# Designing a minibinder against a winged helix domain

The target was a winged helix DNA-binding domain-containing protein from Novosphingobium sp. B1.

Target sequence: MFGVELSSEHCWDVIVTLYLSKCSQTRMSITDVSYATGISAATVIRWLNVLSANEMLVRTADPLDGRRTWISLTNEAWKKVEVFFARQKAKSYTDTNKVSEAA

Starting binder: SPKLIKRILKKLKRFIRLVLRKNKGSSDDDSEDDVPDLVAVLAKFAQAYGASSDKFSFFFSSFFKGGGSNPGEGLFDLLERFLQKLLRAL

In silico complex, binder last:
Amino acid sequence: MFGVELSSEHCWDVIVTLYLSKCSQTRMSITDVSYATGISAATVIRWLNVLSANEMLVRTADPLDGRRTWISLTNEAWKKVEVFFARQKAKSYTDTNKVSEAA
Amino acid sequence: SPKLIKRILKKLKRFIRLVLRKNKGSSDDDSEDDVPDLVAVLAKFAQAYGASSDKFSFFFSSFFKGGGSNPGEGLFDLLERFLQKLLRAL
């Protein structure tokens, strides 16, 4: 699905969390992602850096709190997750058509 | 598998609580208008972790369409009832 990849369940958990936050119009900080996934903040930061390096992440400074940064998926990353969900309707959860997810 | 499903539901519960906490801070009282957004979120969350999307979507729509807005029921109570029903169905 993505170039870096979802070989880590932690990475997938982070991606899903950010995808759903956009669907629910809920802004997410690093601490929010750590809480929602149950993954330590240090590990979340590592995966967010990986996602950012792959143009999958947008960081926006909170104008009300200069130390807080809001995290979201880029439009391109969001579309790739949408493709993943669309293919689930057509096929089972086998890996026959998910080239990048099992890497 | 019941173990996998329980792990998925724990993650879902954490996410929903976070969303509800943030919406409480911004829209004080009548937060029932946020439930439709959470319905779509719950369906996609289940799909992302391997639950059958067709059965989940049908069950979820029936639950919220058929009685999700009982008089006097708050958003937290509605989501709690849904989570309990989802856990028993999975």

All structures and binding outcomes here were computer predictions, not measurements.

## Contacts from helices 1 and 2

The first candidate changed L to W at position 18, in binder helix 1, where leucine lay against target M28, D32 and Y35. It underperformed in silico against the parent sequence, meaning the best design so far, which was kept. The binder could not be placed reliably; perhaps the bulky ring did not fit this arrangement of the helices.

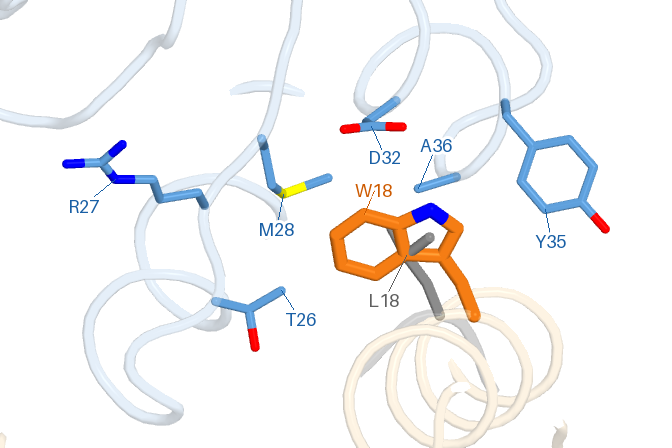
L to W at position 18 near target M28, D32 and Y35, with the old side chain gray, the new one orange and target residues blue. Only one of the repeated predictions is pictured each time, with dashes for its possible hydrogen bonds; a bond that most other predictions lack is treated as absent in the text.

Next came Y to F at position 49, in helix 2, where tyrosine contacted target W12 and V16 and hydrogen-bonded to D13. The predicted effect was negative, so the parent stayed. No dependable binding mode emerged. Phenylalanine lacks the hydroxyl, which may have anchored this particular pose.

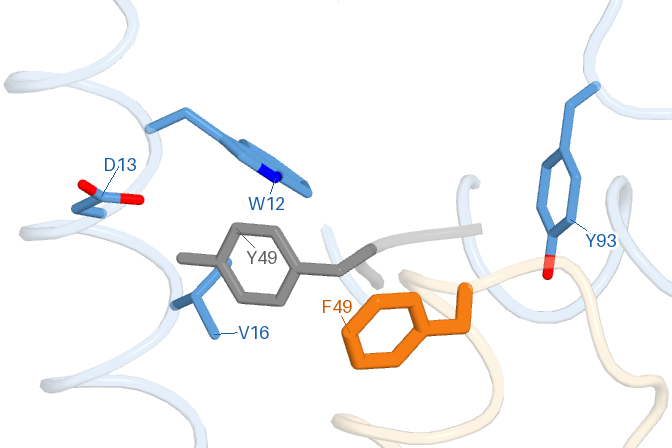
Y to F at position 49, overlaid on the earlier pose near target W12, D13 and V16.

Two substitutions followed: D to R at position 33, in helix 2, and S to T at position 53, in helix 3. D33 had no lasting target contact, and S53 only grazed target K89. The pair was predicted to improve binding and became the parent. Neither new residue held a contact, leaving the gain unexplained.

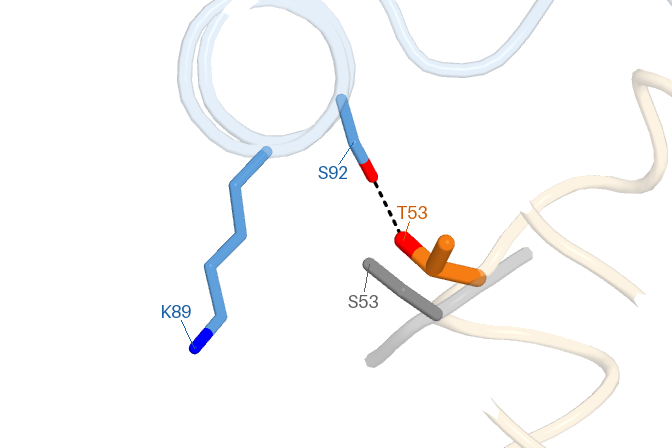
S to T at position 53 near target K89 and S92.

V to T at position 41 altered a helix 2 residue resting on target L20. This was predicted to destabilize the complex and was dropped. Threonine still reached L20, and binder F45 gained target V16, but a hydroxyl probably suited the leucine's nonpolar surface less well than a methyl.

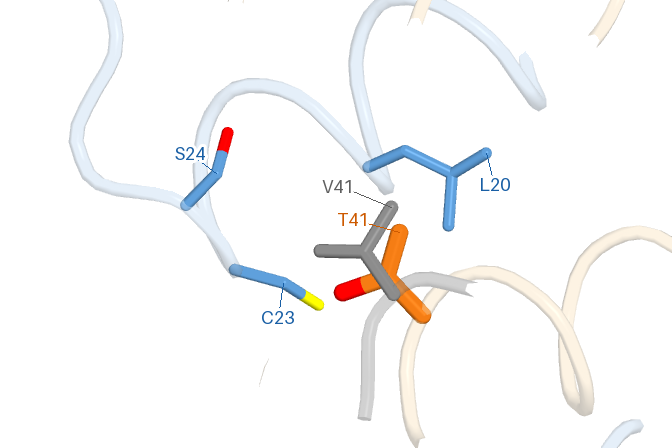
V to T at position 41 near target L20, C23 and S24.

## Around target D13 and D32

The next candidate combined I to V at position 8, K to L at position 11, D to V at position 34 and Y to F at position 49. I8 and D34 had no persistent target partners. K11, in helix 1, formed a salt bridge with target D13, while Y49 hydrogen-bonded to D13 and touched W12.

The combination outperformed the parent in silico and replaced it. The pose shifted: V8 met target F85, L11 lay on D13 and V16, V34 brushed S24 and T26, and F49 moved to F85 and Q88. Binder R7 now paired with target D13, and binder L4 reached target F84. With D13 otherwise satisfied, the tyrosine hydroxyl may have become dispensable, though no single substitution could be credited.

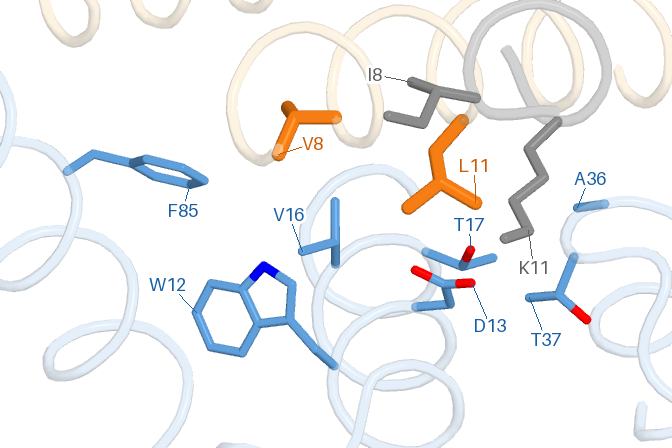
K to L at position 11 and I to V at position 8 near target D13, V16 and F85.

L to W at position 18 was then tested on this parent, where leucine still contacted target M28, D32 and Y35. The substitution was predicted to stabilize the complex and was carried forward. Tryptophan kept those partners, added T26 and A36, and hydrogen-bonded to D32, while binder K22 lost its salt bridge to that aspartate. The shifted pose probably accommodated the ring and its NH donor: the same substitution had opposite outcomes in two backgrounds.

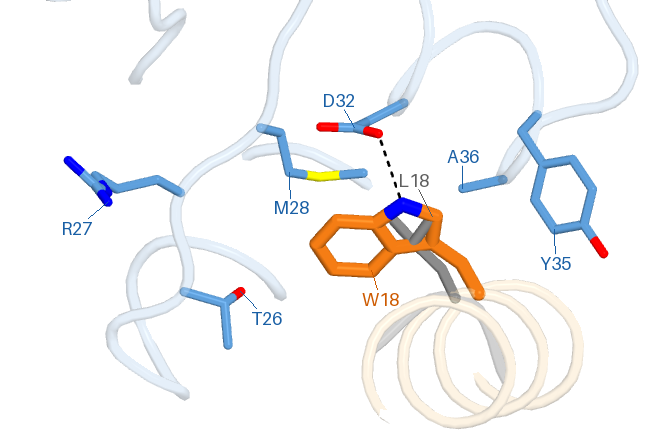
L to W at position 18 near target T26, M28, D32, Y35 and A36.

## Helix 2 and the adjoining helix 3

A to L at position 48 enlarged a helix 2 residue that sat on target F85 and shared a backbone hydrogen bond with K89. The predicted effect was strongly negative, and alanine was retained. Leucine reached target Y19 and F85, but the K89 bond disappeared. So did binder F49's contact with target Q88 and a hydrogen bond that binder R33 had by then formed to the target S24 backbone. The larger side chain probably prevented the helix from seating closely.

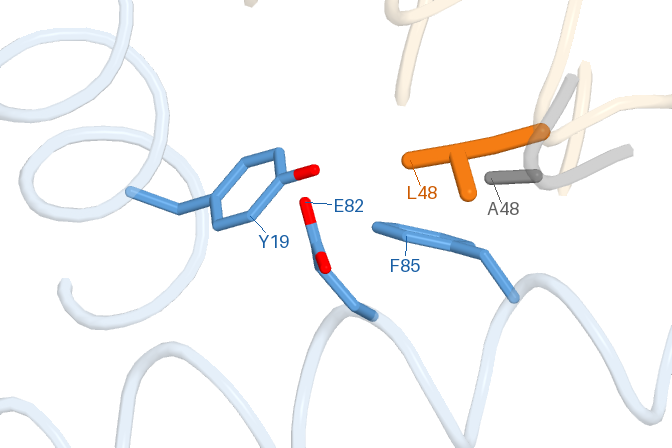
A to L at position 48 near target Y19, E82 and F85, with the old binder overlaid on the new pose.

D to E at position 37 lengthened a helix 2 side chain touching target S24. Predicted binding was essentially unchanged, and the parent stood. Glutamate kept the contact and the charge, suggesting room for an extra methylene.

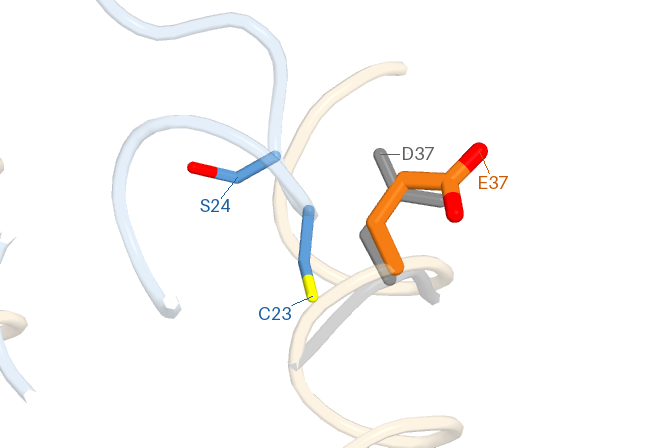
D to E at position 37 near target C23 and S24.

K to E at position 55 reversed a charge in helix 3, at a site without stable target contact. It was predicted to impair binding severely and was discarded. Glutamate also found no partner, yet binder R33, A48 and F49 lost their links to target S24, K89 and Q88, respectively. The cause was presumably indirect, perhaps electrostatic.

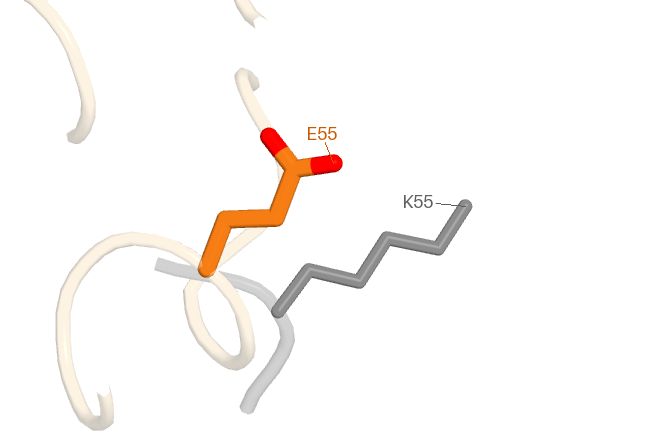
K to E at position 55, with the old binder overlaid on the new pose and no target residue near enough to draw.

## Helix 1 and the position 48 contact

Another candidate joined L to I at position 11, W to F at position 18, D to E at position 30 and A to L at position 48. L11 touched target D13 and V16, W18 bonded to D32 beside M28 and Y35, D30 had no regular partner, and A48 met F85 and K89. It underperformed badly in silico and was set aside. I11 preserved its contacts and E30 made none, but F18 lost T26 and the D32 bond, and L48 lost the K89 bond. Leucine 48, already costly alone, may have accounted for much of the decline.

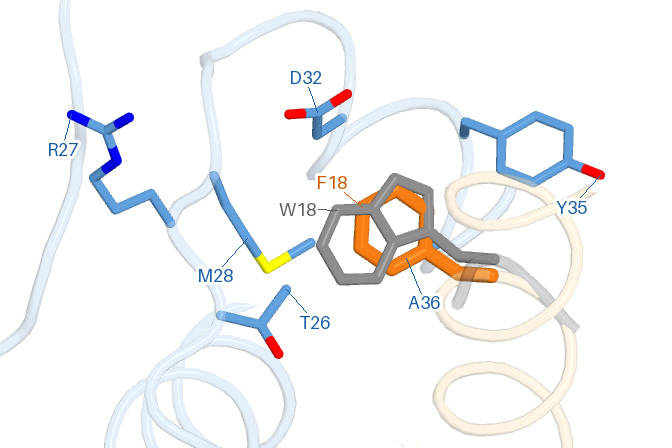
W to F at position 18 near target T26, M28, D32 and Y35.

L to F at position 11 was next combined with D to S at position 37, Q to R at position 47 and A to G at position 48. The old residues touched target D13 and V16, S24, K89 (marginally), and F85 and K89, respectively. The set was predicted to destabilize the complex greatly and was not kept. Its placement was uncertain; crowding at 11 or a glycine-loosened helix were possible causes.

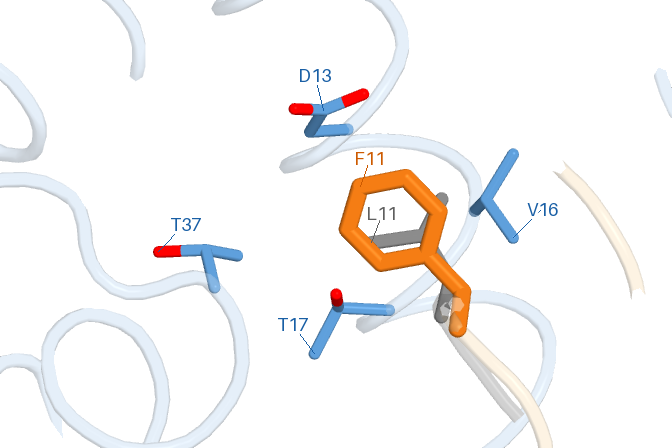
L to F at position 11 near target D13, V16, T17 and T37.

The following candidate carried R to P at position 7, L to F at position 12, K to F at position 22 and A to V at position 48. R7 formed salt bridges with target E9 and D13, L12 contacted L20, K22 skimmed T26 and R27, and A48 sat against F85. The predicted effect was sharply negative, leaving the parent in place. No clear pose resulted. Proline removes the charge and tends to disrupt helices, but its share of the loss was not isolated.

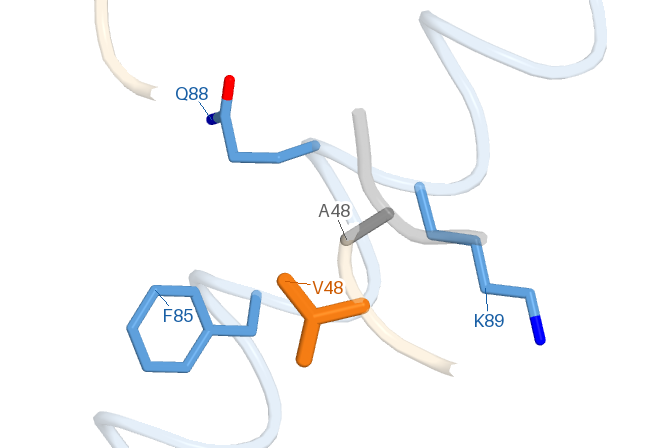
A to V at position 48 near target F85, Q88 and K89.

R to I at position 14 replaced a helix 1 residue only lightly touching target A36, T37 and G38. This candidate fell far below the parent in silico and was rejected. The binder had no well-defined placement. Arginine can donate hydrogen bonds to carbonyls exposed at a helix end, as here, so it may have mattered more than its light contact suggested.

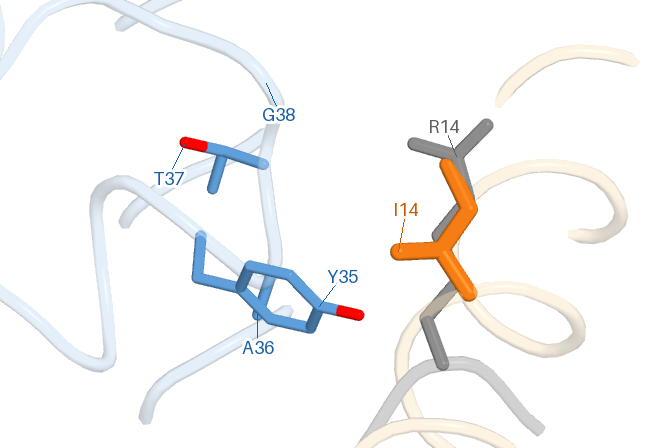
R to I at position 14 near target Y35, A36, T37 and G38.

## Helix 4 and the wider binding face

F to L at position 76 changed a helix 4 residue with no sustained target contact. It was predicted to improve binding and joined the parent sequence. Leucine did not engage the target either, but binder V41 gained contact with target L20, possibly through adjusted packing within the binder.

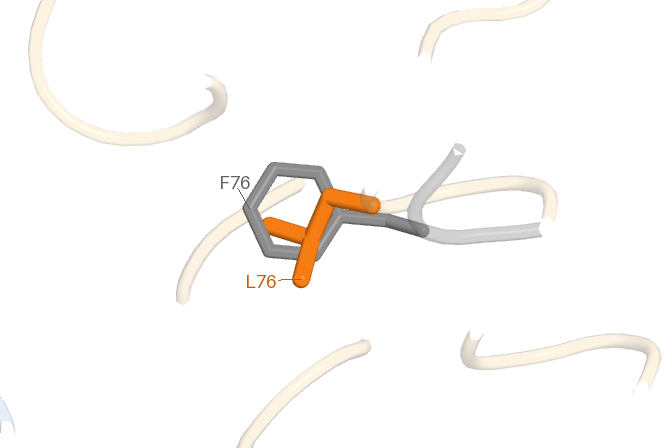
F to L at position 76, with no target residue near enough to draw.

The next set was R to N at position 14, F to W at position 15, D to I at position 37 and F to T at position 49. R14 now hydrogen-bonded to the backbone of target Y35 and A36. F15 contacted target L20, S21 and M28, D37 met C23 and S24, and F49 met F85 and Q88.

Together they were predicted to impair binding greatly, and the parent remained. In a shifted pose, N14 merely brushed A36, W15 traded S21 for S24, I37 lost C23 and T49 lost Q88. Binder R33 also lost its bonds to the target backbone. Asparagine may have been too short to replace arginine, though any of the substitutions could have contributed.

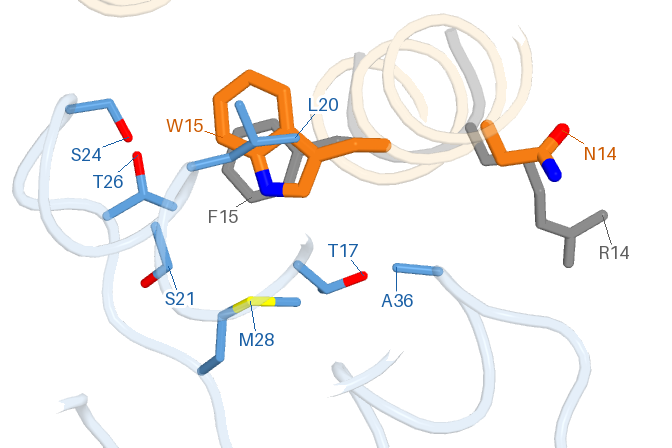
F to W at position 15 and R to N at position 14 near target L20, S24, M28 and A36.

K to N at position 22 was tested with L to F at position 38, A to G at position 48 and F to E at position 49. K22 grazed target T26 and R27, L38 touched S24, and A48 and F49 both lay on F85. The candidate was predicted to destabilize the complex severely and was not adopted. No trustworthy pose was found; glycine and glutamate would plausibly have stripped nonpolar cover from F85.

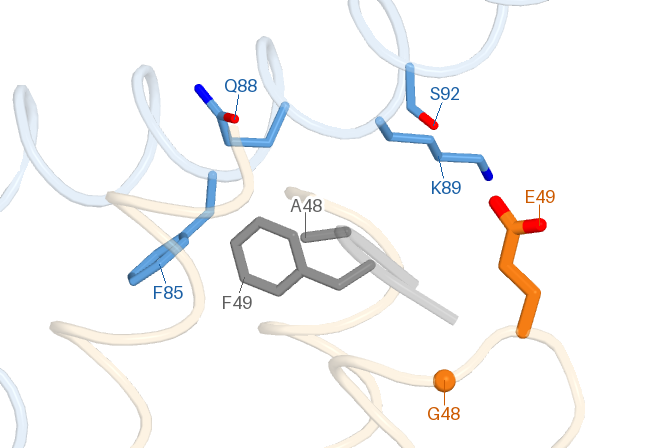
A to G at position 48 and F to E at position 49, overlaid on the earlier pose near target F85, Q88 and K89.

## What the target wants

The best design was the parent that acquired L76, which also carried V8, L11, W18, R33, V34, F49 and T53. It far outperformed the starting binder in silico, with a confidently modelled interface.

Final binder: SPKLIKRVLKLLKRFIRWVLRKNKGSSDDDSERVVPDLVAVLAKFAQAFGASTDKFSFFFSSFFKGGGSNPGEGLLDLLERFLQKLLRAL

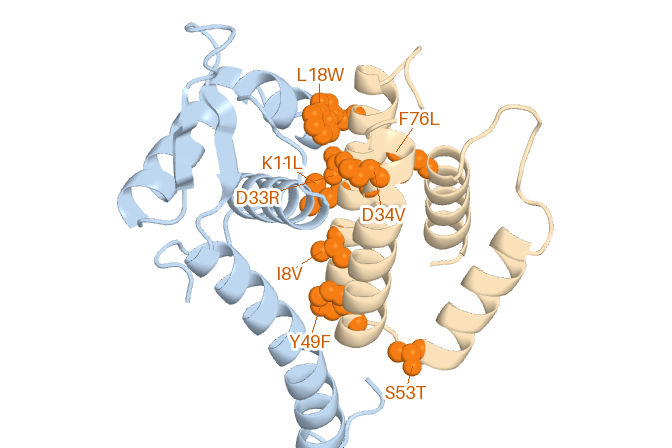
The final complex, with the target pale blue, the binder pale orange and side chains differing from the start as orange spheres.

The predictions favored a nonpolar face on binder helices 1 and 2. L11 covered target V16, while L12, F15, V41 and F45 surrounded target L20. Against target F85, they favored a small alanine at 48 beside an aromatic F49. In the final pose, position 18 suited tryptophan, which both covered target M28 and Y35 and bonded to D32.

Polar anchors bordered this face. Binder R7 paired with target E9 and D13, and binder K44 with target E82. Binder R14 and R33 bonded to the target backbone at Y35 and A36, and at S24 and Q25, respectively. Of these anchors, only R14 was tested by a lone substitution.

The predictions disfavored leucine at 48, polar threonine at 41, isoleucine at 14 and glutamate at 55. They also disfavored W18 or F49 added alone to the starting binder, so those choices depended on the surrounding sequence.